# Side-chain requirements of a minibinder against an archaeal MoaD/ThiS family protein

An asparagine in a surface loop stood out at the site studied here, because the starting binder reached it from two helices and from the loop between them. It belonged to a MoaD/ThiS family protein from a Thermoproteota archaeon, and beside it lay a hydrophobic patch of strand residues leading to a tail rich in proline and glycine.

The target sequence was: MPKARAKFIGRLKEILGKEMEFETPITLRALIEGFPDEAKRLIYRKGRINVIIMINNKPIEEFGGLSAVIKENDVIDFIPPIGGG

The starting minibinder, 94 residues long, was: NPTGPLSEAQVKALLKELVAEGLARFKKKQKEFGWDEAKKKDFIARLDDFIELVESEYERNKAAGPGGKFAPLTELRVRRYFNAYMDFILENLQ

Backbone model:
């Protein structure tokens, strides 16, 4: 099956591990919806993205944000703020 | 050349500069808000996370080779991401 990889730092790394592999194609929104609620609470604040997300070293805004379609061998970086440790 | 791909030596030099800049920004906020050593330790861990991120991107691009799908790691892009990241983590330390 075609797969891509997500990498996490900070508090997300503590919740999800430093990386995960997942099947593609999938939208960024659908990927995040599969995360534990604790991780989603760090990613979304007041209904908005509260982390920096990169696809292949480019910000998600260049791919349509949460509507971005993740494809085989893409690498997604999630860079959260570290509030409250 | 701020738009050209960085060499390994250039990545290390840039990260050293940015760590110093990050610490300076932290000290300004620390004086303003009275942040303690626990906040400082947490901030330093976030700088280490950024270093790991940039070094991981360098290695990712190196492994992919010419014609790879990953955006070049350039000084302009690293500085832009660093500034956004610093704003992000310093705001969330409050």
């Amino acid at each position: 099956m075609p797969k891509a990889r997500a990498k996490f730092i900070g508090r997300l790394k503590e919740i999800l591990g430093k990386e995960m592999e997942f099947e593609t194609p999938i939208t960024l929104r659908a990927l995040i919806e599969g995360f534990p609620d604790e991780a989603k609470r760090l990613i979304y604040r007041k209904g908005r993205i509260n982390v920096i997300i990169m696809i292949n070293n480019k910000p998600i805004e260049e791919f349509g944000g949460l509507s971005a379609v993740i494809k085989e061998n893409d690498v997604i970086d999630f860079i959260p703020p570290i509030g409250g440790g | 050349n701020p738009t050209g791909p960085l060499s390994e030596a250039q990545v290390k030099a840039l990260l050293k500069e940015l760590v110093a800049e990050g610490l300076a920004r932290f000290k300004k906020k620390q004086k303003e808000f009275g942040w303690d050593e626990a906040k400082k330790k947490d901030f330093i861990a976030r700088l280490d996370d950024f270093i790991e991120l940039v070094e991981s991107e360098y290695e990712r691009n190196k492994a992919a080779g010419p014609g790879g799908k990953f955006a070049p790691l350039t000084e302009l892009r690293v500085r832009r991401y660093f500034n956004a990241y610093m704003d992000f983590i310093l705001e969330n330390l409050q």

Nothing was measured in a laboratory: the structures were predicted, and each effect was judged from the model's assessment of the interface. Every variant was made from and compared with the best design so far, called the reference, which at first was the starting design.

## Helix 2 beside the target's tail

The first variant carried D42->Y in binder helix 2, where the aspartate only grazed target I82. Introduced into this binder, the change was a predicted setback for binding. The model could not place the variant on the target with confidence, and so faint an original contact did not explain the loss.

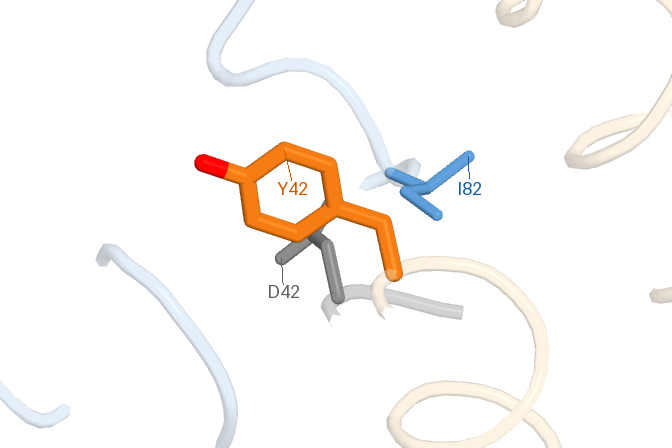
Binder change D42->Y near target I82, with the old side chain in gray, the new one in orange and the target in blue. Here and below, any dashes link polar atoms that lie close in one sampled model; the text follows the consensus of the predictions, so the two can differ.

D42->N replaced the same aspartate, at the fringe of target I82, with its amide counterpart. Applied to the reference, it was computed to be about neutral for binding and was not kept. The asparagine formed no stable contact with the target. Charge therefore seemed dispensable here, and the trouble with tyrosine may have been its bulk.

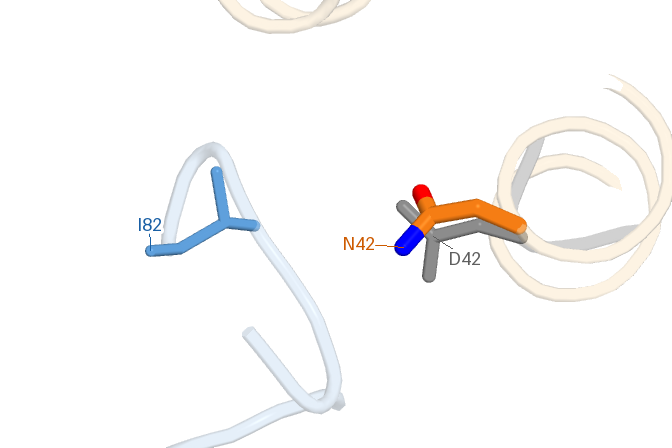
Binder change D42->N beside target I82.

## The hydrophobic patch and the asparagine loop

In binder helix 3, Y85->T removed a ring that lay against target I9 and I79. For this binder, the change was expected to hinder binding. No reliable complex emerged, plausibly because threonine was too short to cover the two isoleucines.

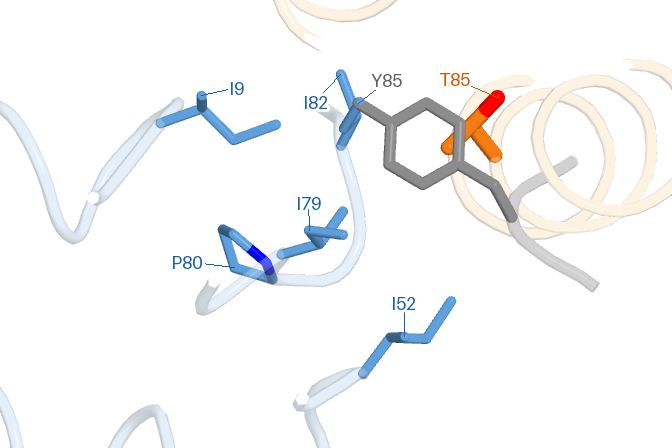
Binder change Y85->T with target I9, I52, I79, P80 and I82.

F70->R altered the binder loop between helices 2 and 3, where the phenylalanine rested on target N56 and V75. Applied to this binder, it was predicted to be detrimental to binding. The variant's position on the target was uncertain. A flexible, charged side chain was probably a poor substitute for a flat, nonpolar ring over valine.

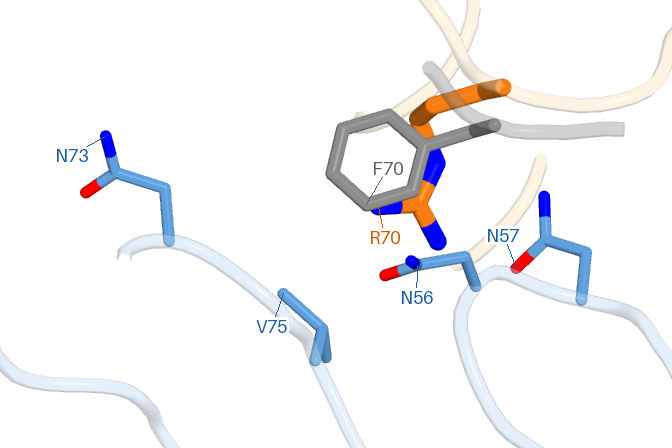
Binder change F70->R, overlaid on the reference pose, with target N56, N57, N73 and V75.

Next along the loop came A71->L. The alanine sat against target N57 and K58, while its backbone formed hydrogen bonds to target N57 and the backbone of target N56. According to the model, the change likely diminished binding. No dependable arrangement was found. Backbone hydrogen bonds require a close approach, which a larger side chain may have prevented.

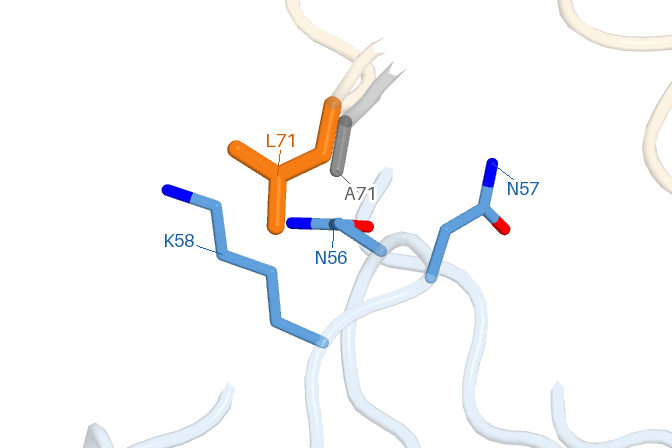
Binder change A71->L, overlaid on the reference pose, with target N56, N57 and K58.

K69->A shortened a binder lysine that lay along target N56, donated a hydrogen bond to the backbone of target E72 and formed a salt bridge with target D74. Its introduction set back predicted binding. The model did not settle on a complex. Alanine could supply neither polar interaction, so the loop had presumably lost a tether.

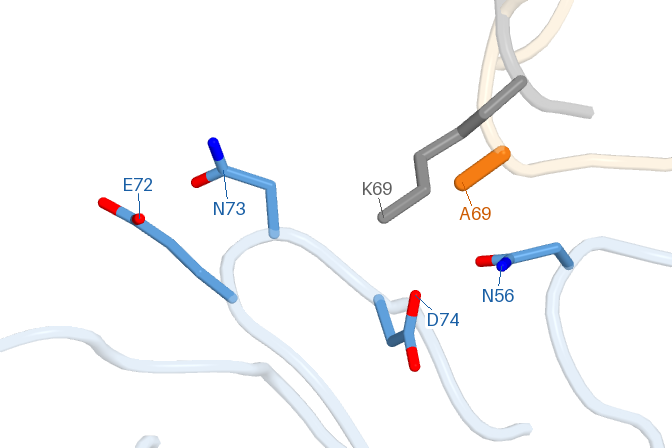
Binder change K69->A, superposed on the reference pose, with target N56, E72, N73 and D74.

A71->R put a long, positive side chain in place of the alanine nestled against target N56, N57 and K58. Applied to the reference, it disfavored binding in the prediction. Its contacts could not be assigned with confidence. Crowding would account for both this result and that of leucine, although repulsion from target K58 may have contributed here.

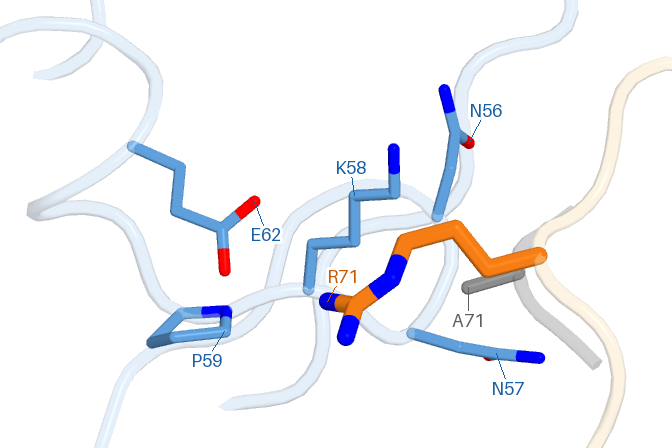
Binder change A71->R, superposed on the reference pose, with target N56, N57, K58, P59 and E62.

F70->I exchanged the binder ring on target N56 and V75 for a branched aliphatic group. For this binder, the change hindered modelled binding. The placement was again unreliable. Taken with the arginine variant, this suggested that hydrophobicity alone was insufficient and that the ring's shape or reach mattered.

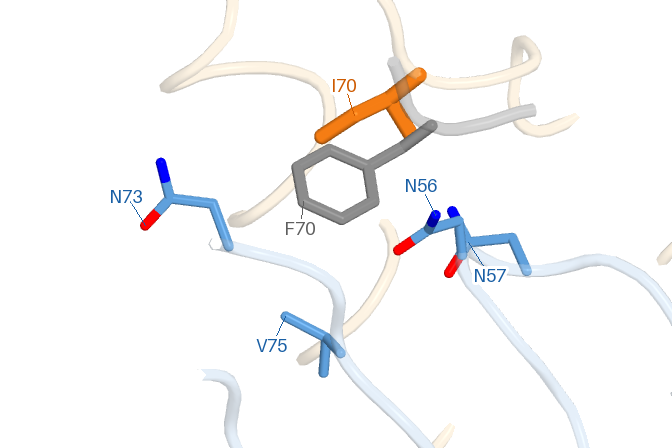
Binder change F70->I, laid over the reference pose, with target N56, N57, N73 and V75.

In helix 3, Y81->W enlarged a binder residue that leaned on target M54 and formed a hydrogen bond to the backbone of target N57. Applied to this binder, it was predicted to be strongly detrimental to binding. No trustworthy complex was obtained. This particular reference may have depended on the tyrosine hydroxyl or been unable to adjust to the wider ring.

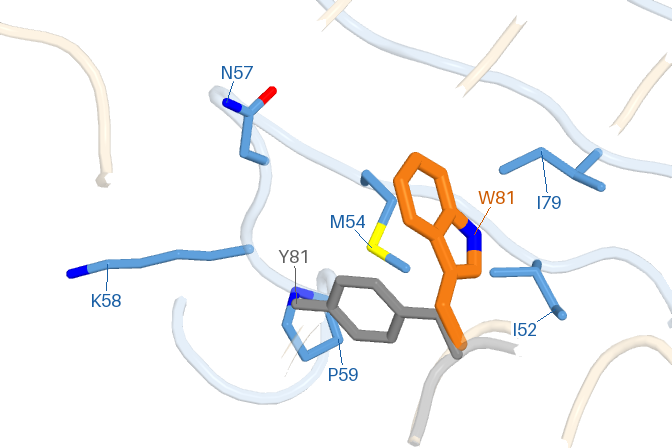
Binder change Y81->W, laid over the reference pose, with target I52, M54, N57, K58, P59 and I79.

A71->Y brought an aromatic ring to the binder position whose backbone paired with target N56 and N57. From what the model indicated, it likely diminished binding by a large margin. The variant could not be docked convincingly. Aliphatic, charged and aromatic replacements had all ranked below alanine, pointing to lack of room as the common cause.

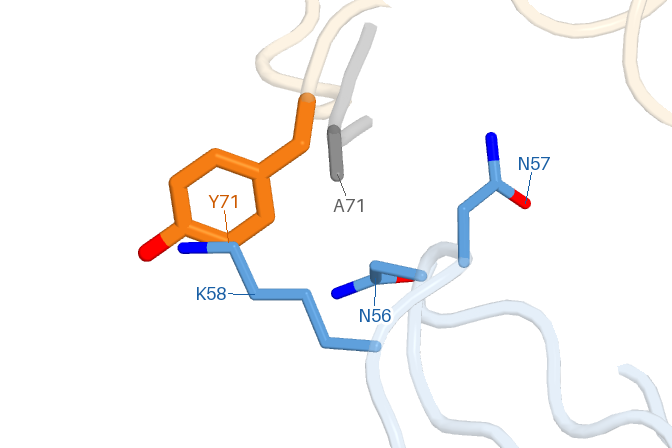
Binder change A71->Y, overlaid on the reference pose, with target N56, N57 and K58.

## The target's isoleucines

R46->F replaced an arginine of binder helix 2 that rested against target I82. Introduced into this binder, it was a setback for computed binding. The predicted geometry was too uncertain to show why. A nearby isoleucine was evidently no guarantee that a more hydrophobic side chain would suit the position.

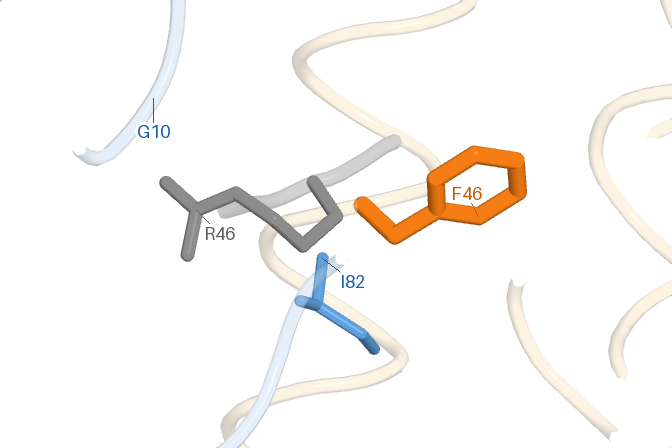
Binder change R46->F with target G10 and I82.

Y85->R substituted a long, charged side chain for the binder ring covering target I9 and I79. Applied to the reference, it was predicted to disfavor binding. No well-defined complex resulted. Since arginine offered the length that threonine lacked, the likelier requirement was a broad, largely nonpolar face.

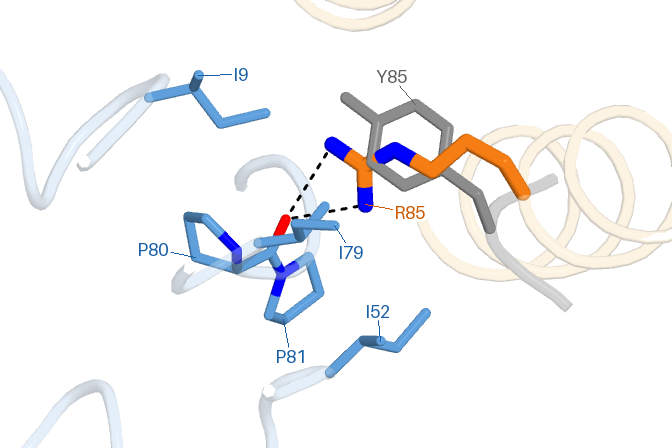
Binder change Y85->R with target I9, I52, I79, P80 and P81.

## Helix 2 opposite the strand aspartate

E57->V changed a glutamate of binder helix 2 that touched target N57 and lay close to target D77. For this binder, the change was predicted to help binding greatly, and the variant became the reference. The valine retained the contact with target N57, while binder L53 gained one with target M54. The likeliest reason was relief of repulsion between two carboxylates. Target D77 already had a salt-bridge partner in binder R60, and valine offered packing without another negative charge nearby.

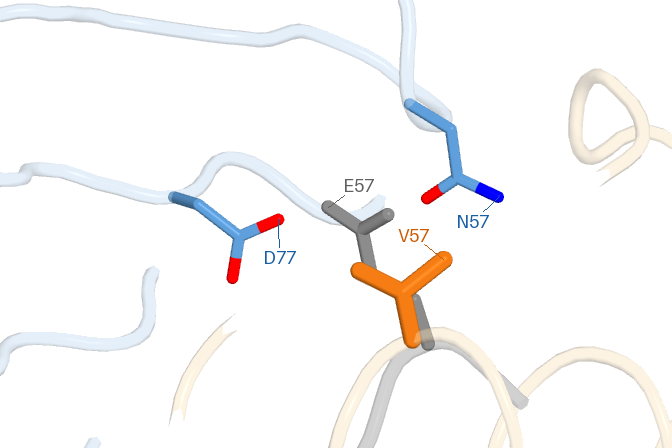
Binder change E57->V with target N57 and D77.

## The flanks of the hydrophobic patch

With V57 in place, E52->Q was combined with A84->Y. Binder E52, in helix 2, formed a salt bridge with target K13, and binder A84, in helix 3, just brushed target I52. Applied to this binder, the pair was predicted to be highly detrimental to binding.

The glutamine held no persistent contact, whereas the tyrosine pressed against target I52. Binder D49 picked up a salt bridge to target K13 and binder Y85 met target I9, but binder L53 lost target M54, and binder F88 lost target N50 and V51. The added ring may have shifted the helices on the patch, though its effect could not be separated from that of the missing glutamate.

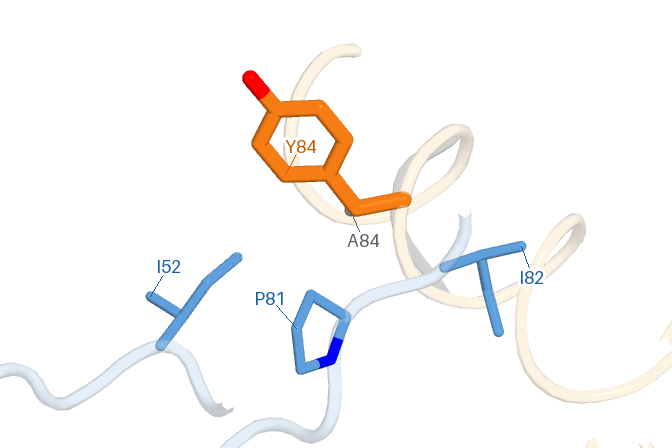
Binder change A84->Y, with the earlier binder laid onto the new pose, near target I52, P81 and I82.

Another variant paired A84->I with L93->D, both in binder helix 3. The alanine had scarcely reached target I52, and the leucine lay against target I82. According to the model, the two changes likely diminished binding. The isoleucine engaged target I52, but the aspartate only skimmed target I82. Binder E52 also lost its salt bridge to target K13, and binder N92 its contact with target P81. Extra bulk at position 84, a charge beside a nonpolar residue, or both could have been responsible.

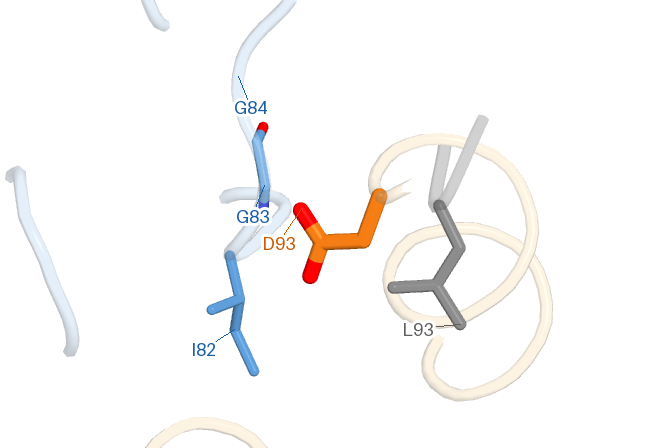
Binder change L93->D with target I82, G83 and G84.

R46->I and F70->R were then made together. In the reference, binder R46 lightly touched target P81 and I82, and binder F70 still covered target N56 and V75. Their introduction was a large setback for predicted binding. The model found no convincing placement. Loss of the ring was a plausible contributor, given the earlier result for F70->R alone, but the share due to R46->I remained unknown.

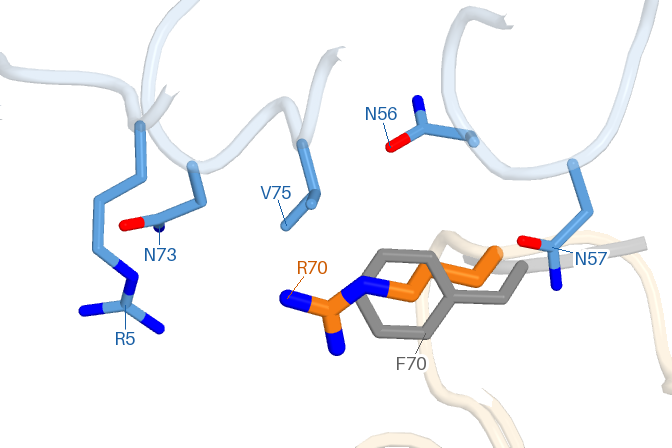
Binder change F70->R with target R5, N56, N57, N73 and V75.

## Helix 3 across the target's prolines and methionine

F88->L reduced a binder side chain set among target N50, V51, I52 and P81. Applied to the reference, it favored binding in the prediction and was carried forward alongside V57. The leucine kept all of these neighbors. In addition, binder R46 settled against target P81, binder Y85 formed a hydrogen bond to the backbone of target P80, and binder N92 formed one to target N50. The smaller hydrophobic group may have let helix 3 sit more snugly, bringing nearby polar groups within reach.

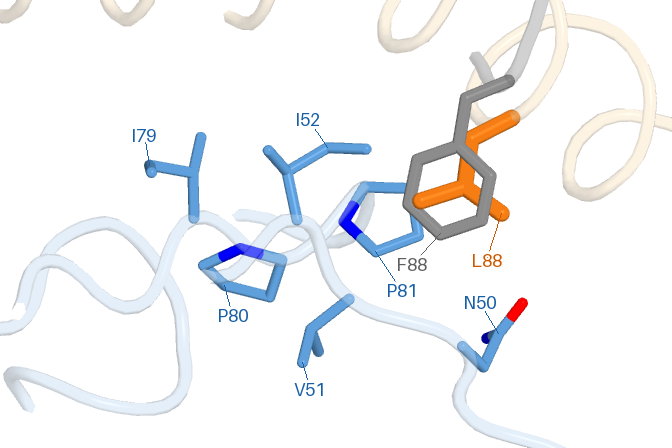
Binder change F88->L with target N50, V51, I52, I79, P80 and P81.

S56->N in helix 2 was combined with Y81->W in helix 3. Binder S56 had no consistent partner in the reference, while binder Y81 contacted target M54, K58 and P59 and formed a hydrogen bond to the backbone of target N57. For this binder, the pair was computed to help binding, and both changes were kept.

The binder's new asparagine made only glancing contact with target I9, and the tryptophan lay on target M54 and N57 without the former hydrogen bond. Binder E52 and L53 both gained packing against target I9. Because Y81->W alone had ranked far below the starting design, its effect apparently depended on context. Binder V57, L88 or the accompanying asparagine may have allowed a seating that accommodated the indole, and neither change in the pair could be credited separately.

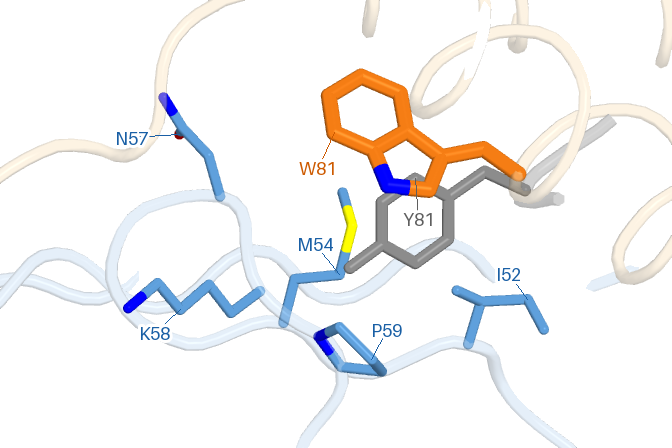
Binder change Y81->W with target I52, M54, N57, K58 and P59.

## The interface as a whole

The best design of the series carried E57->V, F88->L, S56->N and Y81->W. It ranked far above the start in predicted binding, and its interface was modelled with confidence.

Its sequence was: NPTGPLSEAQVKALLKELVAEGLARFKKKQKEFGWDEAKKKDFIARLDDFIELVENVYERNKAAGPGGKFAPLTELRVRRWFNAYMDLILENLQ

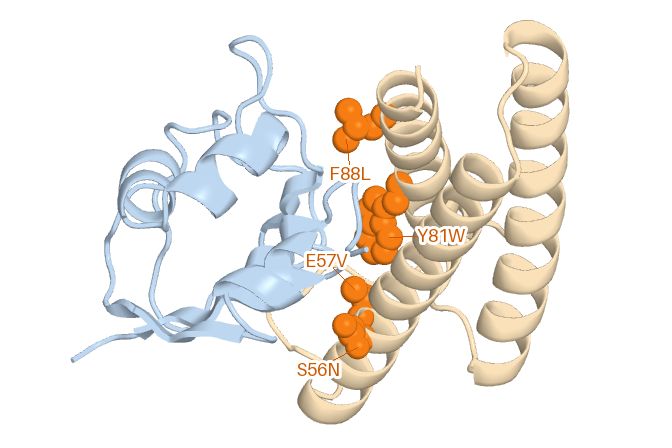
The final complex, with the target in pale blue, the binder in pale orange and the side chains that differ from the start as orange spheres.

Around the target's asparagine loop, the predictions favored a closely fitted binder loop: lysine at 69 to reach target E72 and D74, phenylalanine at 70 over target V75, and a small alanine at 71, where the backbones paired. In binder helix 2 they favored a compact, uncharged residue at 57, beside target N57 and D77. Binder R60 and N61 supplied hydrogen bonds to target N57, and binder L53 covered the hydrophobic patch, although these positions were never varied.

Across the patch and tail, the predictions favored nonpolar side chains of matched size: tyrosine at binder position 85 over target I79, leucine in preference to phenylalanine at 88, and an aromatic ring at 81 on target M54, with tryptophan favored only in the company of the other retained changes. They disfavored a negative charge near target D77, larger residues at binder position 71, removal of the lysine at 69 or the rings at 70 and 85, and the aromatic replacements tried at 42 and 46. More tentatively, since the evidence came from paired changes, they also argued for keeping binder position 84 small, position 93 hydrophobic and a glutamate at 52 opposite target K13.